# Reading a minibinder's interface with a polyketide cyclase

The starting design is a 66-residue minibinder with three helices, set against a polyketide cyclase from Streptosporangiaceae. All structures here are computed, and every gain or loss in binding is a prediction rather than a measurement.

Target sequence: MSYVIKTGVDINASREAVWDVLVDFPRYGEWSNFSRVQGTAQVGNRLSMKMSGFSFRPTVTVAEPGEQLQWSGTLISERLFLGRHSFILRANPDGTTHLTNHEEFSGGLTTLMQRFMKQGGDNGYTAFNAGLKRQVEDRVTQQNRT

Starting binder: MERLLRVIRAFAVFMRDQFGISKEEAAEVERAFSEALREYLRRGGTVTNFDADVDEEELAEAEAEE

In silico complex, binder last:
């Protein structure tokens, strides 16, 4: 009954540096495909997120610094559509970070989601990953110059 | 009902942009989700996601990029 999209990217920075950008919600419009994000990375808090004219207020369900950020939300009801979005950070052997970008959809509409996702499914996720990588690496480079 | 159908349309555009589905696929998502909403309500279902909404100016901009 669930559908999962899983993507990833290697970021040339520490988990802590990645985390700092990942939870810097007000600056998401500088690098991500969200036009605006507001809120804080605390379990139980609701974010305010906008993209492409769609706005939603998911709840933070995991906020483990340098390890995992997760939020979840519904469209209409949990019985029809529930999304759970996880960002998982793991240190690579060389000290860089691997981000896993994982979204799970559940509810009665997941069959419709699977039909469309087989044809396209991960473009926004890979764009997000690339934007995050650039923003983190740029921020680290700027800090090293000072 | 009309607000919810507008939210579904905004969600379909979001799916196009976030998931990389085609314009035609997004229209199909809009139709299928709208029908699912009508059926859900007809059977006595309740709406629990009243925090989803539409930014009409941003939606118009997103649709113009098609």

The binder's first helix lies across a hydrophobic surface that includes the target's M51, F54, L75 and M113. Its second helix runs past the target's L112 and F116 toward S77. A long binder loop then forms backbone hydrogen bonds with the target's I76, S55 and G53, and the third helix rests near the target's S52.

Each mutant carries one substitution and is compared with the reference, the best design so far, which is initially the starting design.

1. What does Q18H do in the first helix? The glutamine hydrogen-bonds to the target's N33 and the backbone of G124, and leans on M51. Predicted stability is about the same, so Q18 stays. Histidine keeps the backbone bond and trades N33 for the target's S52 as a hydrogen-bond partner, apparently an even exchange.

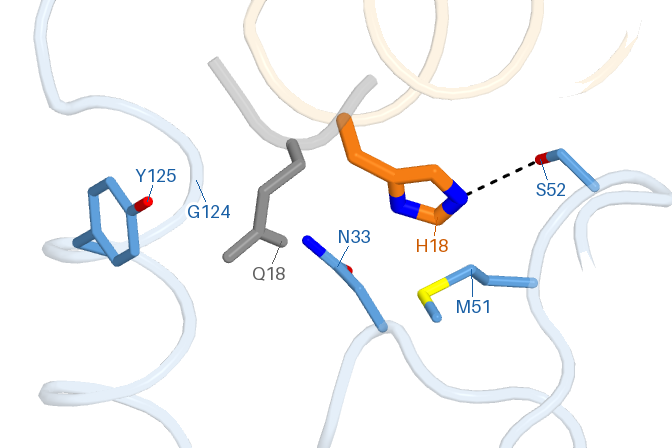
Q18H beside target N33, M51, S52, G124 and Y125, with the old side chain gray, the new one orange and target residues blue. These views use one predicted model apiece and draw its polar contacts as dashes; the text counts only contacts that most of the models share.

2. How does E25M fare in the second helix? The glutamate lies against the target's F116 and Q119. The substitution is predicted to neither stabilize nor destabilize the complex, and is not kept. Methionine touches the same residues, suggesting that the charge matters little here.

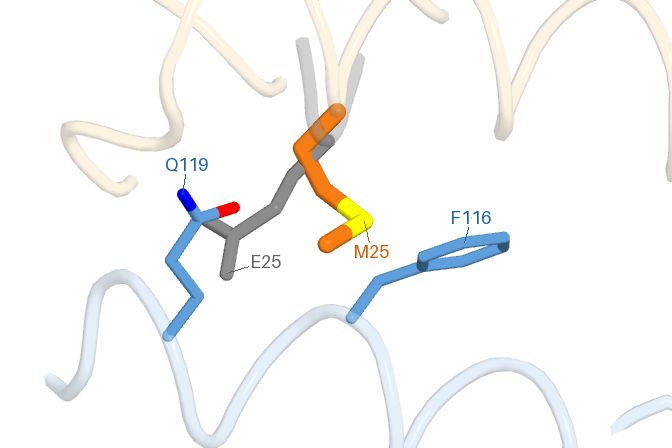
E25M with target F116 and Q119.

3. What happens with D17F? This first-helix aspartate hydrogen-bonds to the target's S52. The mutant is predicted to stabilize the complex and becomes the reference. Phenylalanine rests against S52, while the binder's Q18 gains contact with the target's Y125. Covering this spot with a ring may be worth more than a hydrogen bond that competes with water.

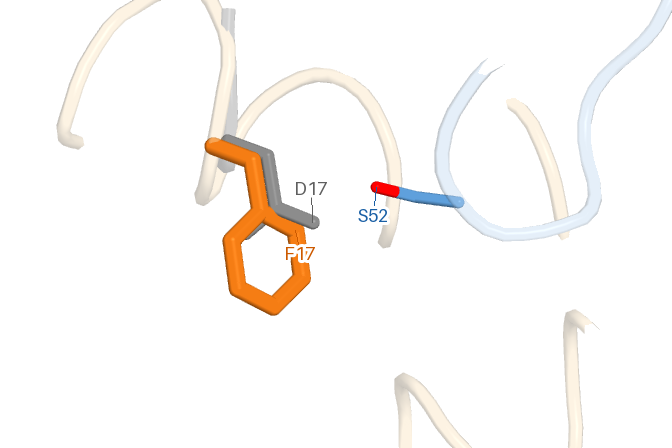
D17F next to target S52.

4. What about A52E, in the binder's long loop? The alanine touches the target's F54. Glutamate is predicted to stabilize the complex, and the reference now carries D17F+A52E. The longer side chain keeps F54, reaches the target's L75 and hydrogen-bonds to the backbone of I76. A carboxylate suits an exposed backbone NH, which probably helps fasten the loop.

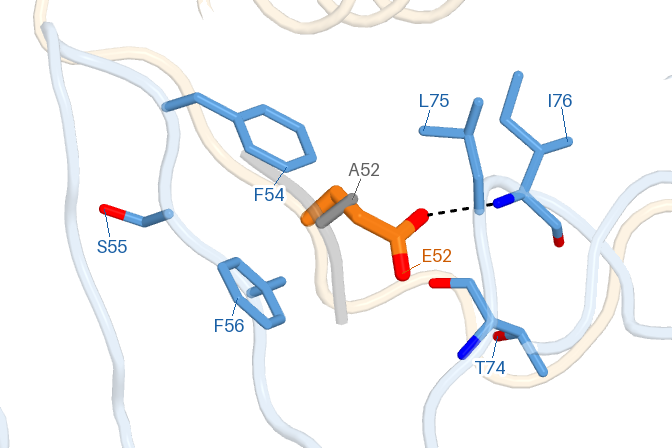
A52E among target F54, S55, F56, T74, L75 and I76.

5. How does A32V affect the second helix? In the current reference, this alanine touches the target's F116. Computed stability hardly moves, so alanine remains. Valine contacts the target's L112 instead, seemingly swapping one modest hydrophobic contact for another.

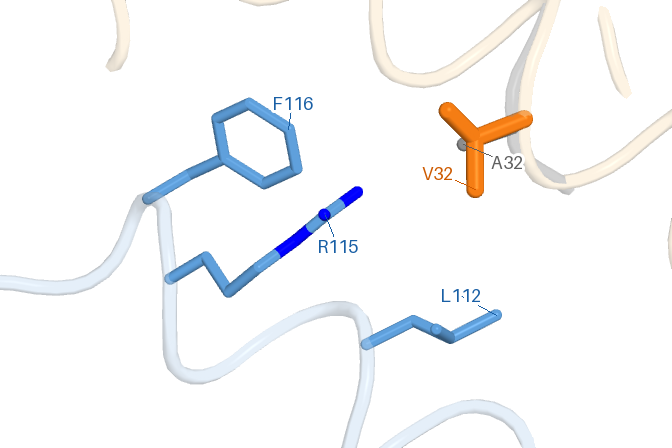
A32V with target L112, R115 and F116.

6. What does reversing a loop charge with E52R do? The glutamate touches the target's F54 and L75 and bonds to the backbone of I76. Arginine is predicted to destabilize the complex severely and is discarded. It contacts the target's F54 and F56 and bonds to the backbone of T74, giving up L75 and I76. It cannot accept a hydrogen bond as glutamate does, and its bulk and positive charge may sit poorly near the target's R57.

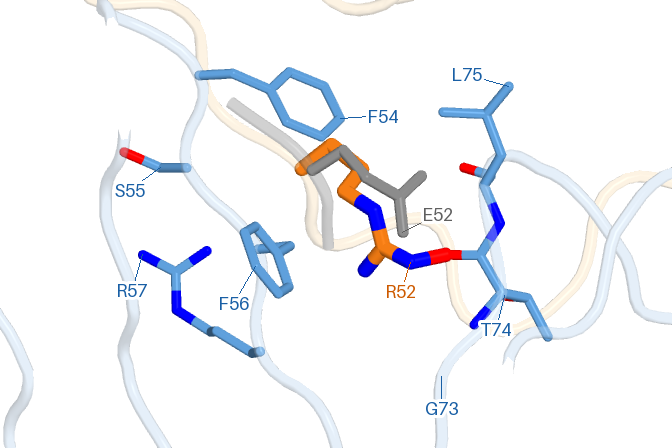
E52R amid target F54, S55, F56, R57, G73, T74 and L75.

7. Just past the first helix, what comes of G20L? The glycine only grazes the target's N123. The prediction is that leucine destabilizes the complex, so glycine stays. Leucine does settle against N123, but the binder's neighboring F19 loses the target's G121. The turn may need a backbone shape that glycine adopts more easily.

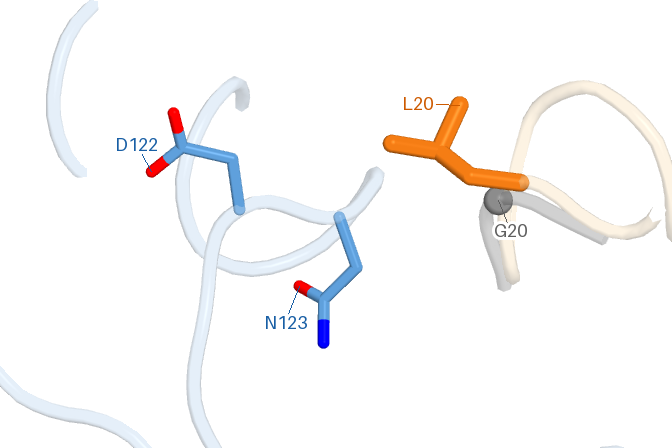
G20L near target D122 and N123.

8. How does the second helix respond to F33V? The ring sits against the target's L109, L112 and M113. Predicted stability is essentially unchanged, and the reference stands. Valine only brushes these residues, so the ring seems to contribute less than its contacts suggest.

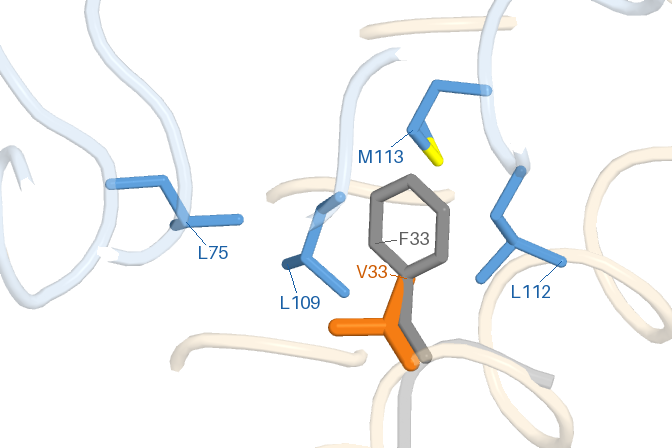
F33V facing target L75, L109, L112 and M113.

9. What is the effect of T46S? This loop threonine makes only glancing contact with the target's S77. The substitution is predicted to be neutral and is not adopted. Serine is just as distant, so the missing methyl group probably had little to do at the interface.

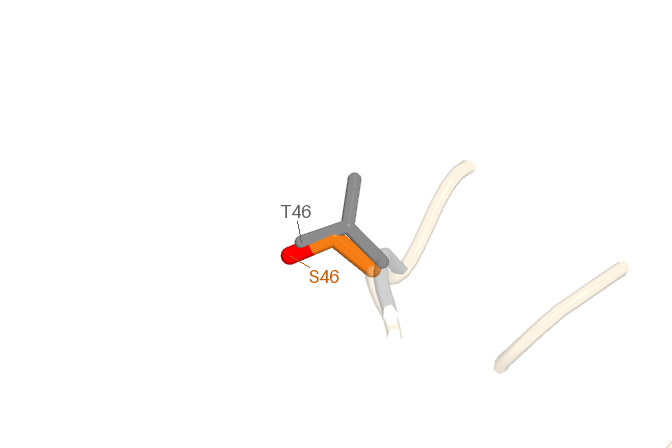
T46S, with no target residue close enough to be drawn.

10. What follows from F19I, at the end of the first helix? The phenylalanine nestles among the target's I5, F105, M113, M117, G121 and Y125. Isoleucine is predicted to destabilize the complex greatly and is dropped. It retains only M117 and a backbone hydrogen bond with G121. The shorter, branched side chain likely leaves much of this hydrophobic pocket empty.

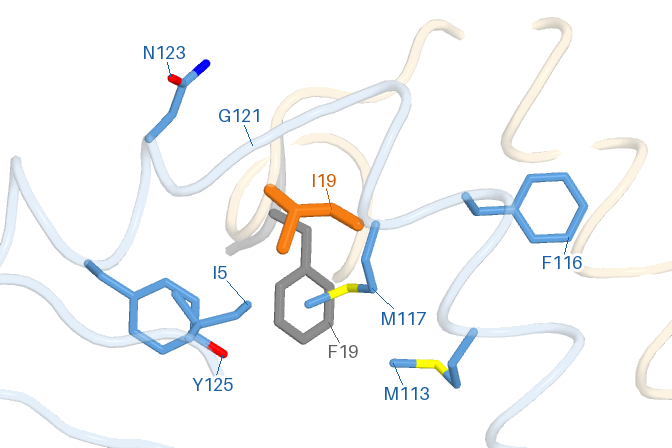
F19I with target I5, M113, F116, M117, G121, N123 and Y125.

11. How does F50M play out in the long loop? The ring leans on the target's I76. The modelled complex is about as stable as before, and F50 is retained. Methionine finds no lasting target contact, although the binder's N49 gains hydrogen bonds to the target's T74. The ring's contact appears dispensable.

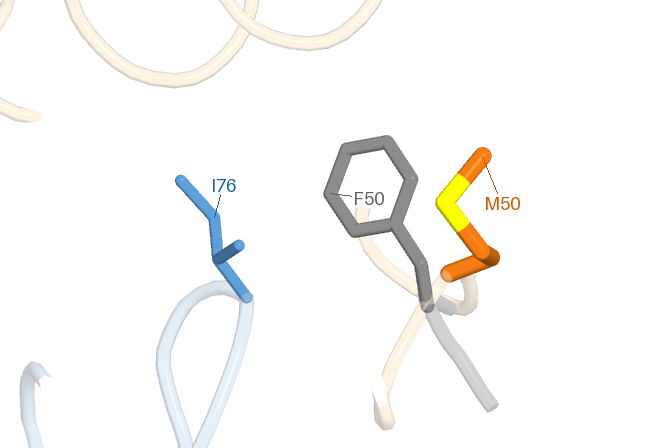
F50M beside target I76.

12. What if the binder takes F33A? This removes the second-helix ring from the target's L109, L112 and M113. No appreciable change in stability is predicted, so the reference holds. Alanine just skims L109 and L112. Together with the valine mutant, this suggests that the interface does not depend on bulk here.

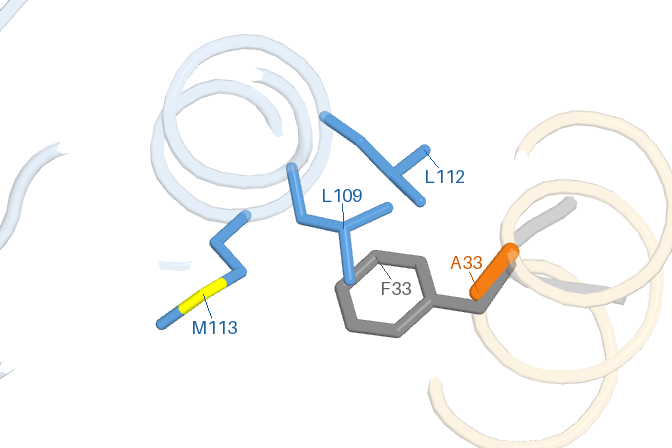
F33A opposite target L109, L112 and M113.

13. What does adding a hydroxyl with F17Y do? The phenylalanine covers the target's S52. Tyrosine leaves predicted stability roughly level and is not carried forward. It rests on S52 in turn, with no new hydrogen bond from its hydroxyl, so the ring is probably the useful part.

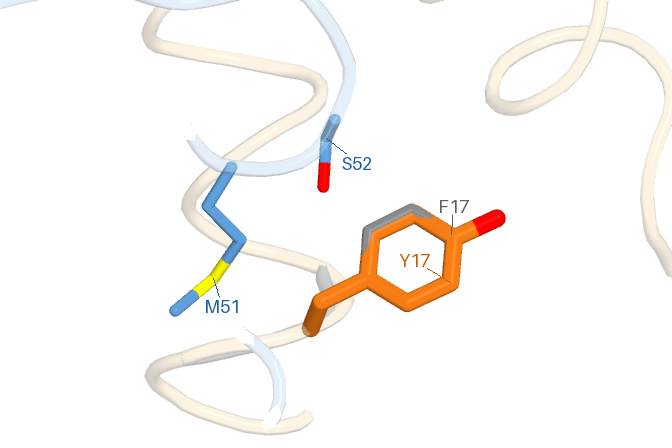
F17Y with target M51 and S52.

14. How does Y40R fare, late in the second helix? The tyrosine hydrogen-bonds to the target's S77 and lies against L80. A large destabilization of the complex is predicted, and tyrosine stays. Arginine scarcely reaches S77, the binder shifts, and its L4 and L37 lose the target's I76. Losing the tyrosine likely loosens this end, and repulsion from the target's R79 may add to the cost.

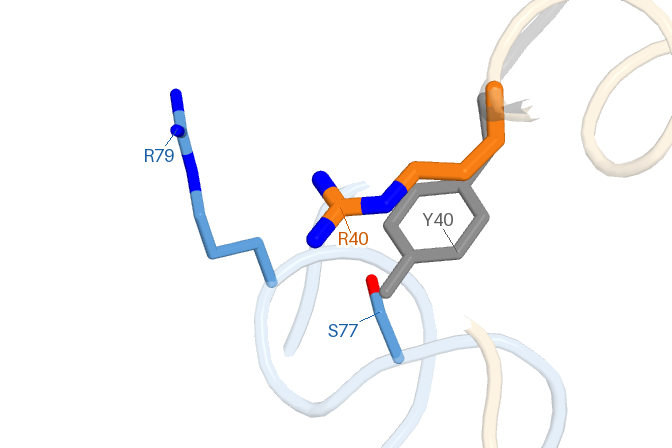
Y40R near target S77 and R79, with the old binder laid onto the new pose.

15. What does F11Q do in the middle of the first helix? The ring meets the target's F54, L75 and F81. This mutant is predicted to destabilize the complex sharply and is set aside. Glutamine keeps F54 and L75 but loses F81. Placing a polar amide among these hydrophobic side chains is probably costly.

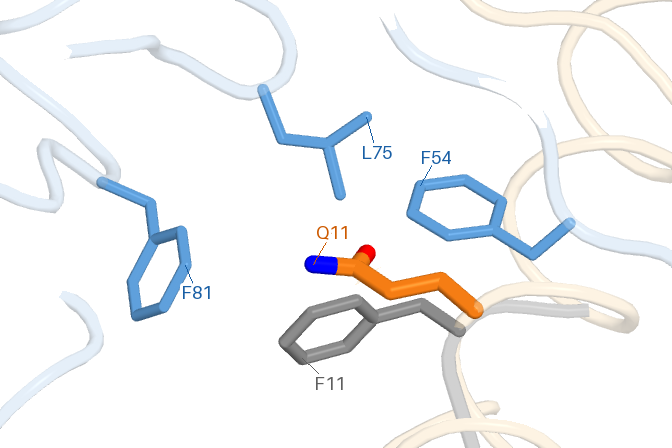
F11Q among target F54, L75 and F81.

16. And Y40L? It replaces the tyrosine that bonds to the target's S77 and touches L80. Leucine is predicted to destabilize the complex, so it is not kept. It loses both contacts and only grazes the target's I76. With arginine also falling short, the position seems to need tyrosine's combination of reach, ring and hydroxyl.

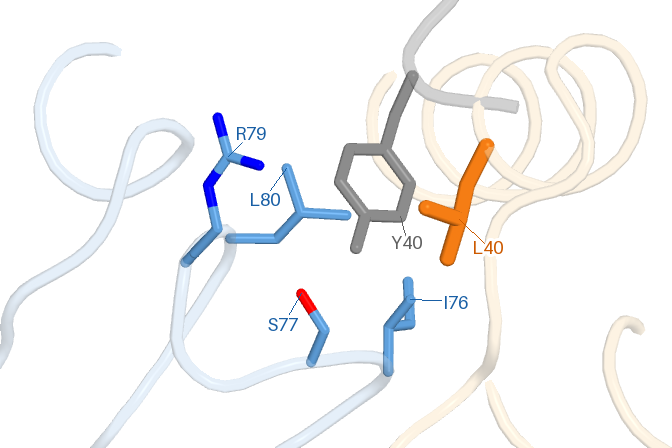
Y40L with target I76, S77, R79 and L80.

17. What comes of V7I, early in the first helix? The valine sits at the edge of contact with the target's F54, L75 and I76. Isoleucine is predicted to stabilize the complex and joins D17F+A52E in the reference. It now rests on L75, and the binder's F14 gains the target's F56. The extra carbon plausibly closes a small hydrophobic gap.

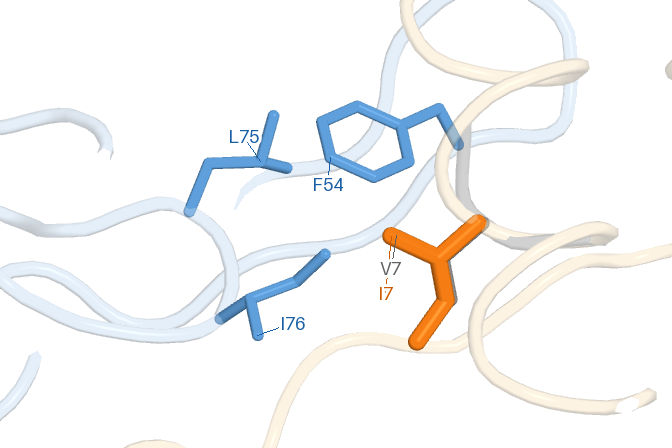
V7I beside target F54, L75 and I76.

18. How does F11I compare with the reference? The first-helix ring still touches the target's F54, L75 and F81. The substitution is predicted to destabilize the complex, leaving the reference as it is. Isoleucine keeps L75 and F81 but loses F54, as does the binder's F14. Neither it nor glutamine spans the whole patch, which suggests that the ring's breadth matters along with its hydrophobicity.

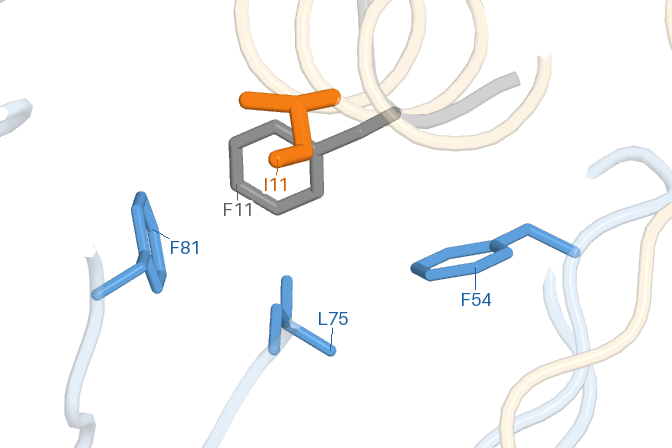
F11I with target F54, L75 and F81.

The best design overall carries V7I+D17F+A52E and is predicted to form a far more stable complex than the starting design.

Final binder: MERLLRIIRAFAVFMRFQFGISKEEAAEVERAFSEALREYLRRGGTVTNFDEDVDEEELAEAEAEE

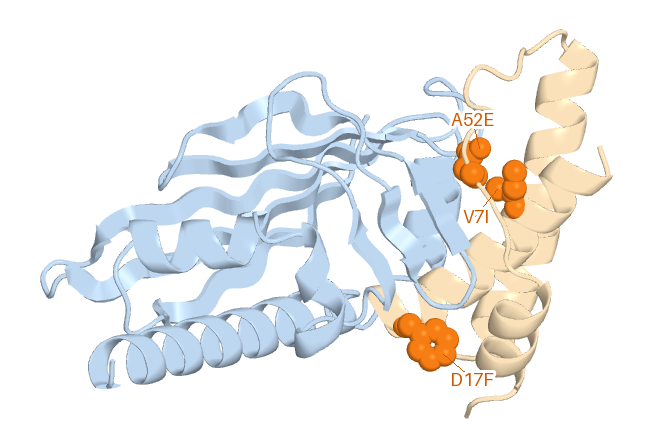
The whole final complex, with the target pale blue, the binder pale orange and the side chains that differ from the start as orange spheres.

For this target, the predictions favor a first helix anchored by aromatic rings. The binder's F19 fills the pocket around the target's F105, M113 and Y125, and its F11 spans the target's F54, L75 and F81. Isoleucine at binder position 7 extends the hydrophobic contact with L75, and either phenylalanine or tyrosine at position 17 covers the target's S52.

Around the target's I76 and S77, they favor well-placed hydrogen bonds: glutamate at binder position 52 reaching the I76 backbone, and tyrosine at position 40 reaching S77. Binder positions 18, 25, 32, 33, 46 and 50 tolerate the individual substitutions tried, without predicted gain.

The predictions argue against smaller or polar replacements for the binder's F11, isoleucine in place of F19, arginine at 40 or 52, leucine at 40, and leucine in place of the glycine at 20.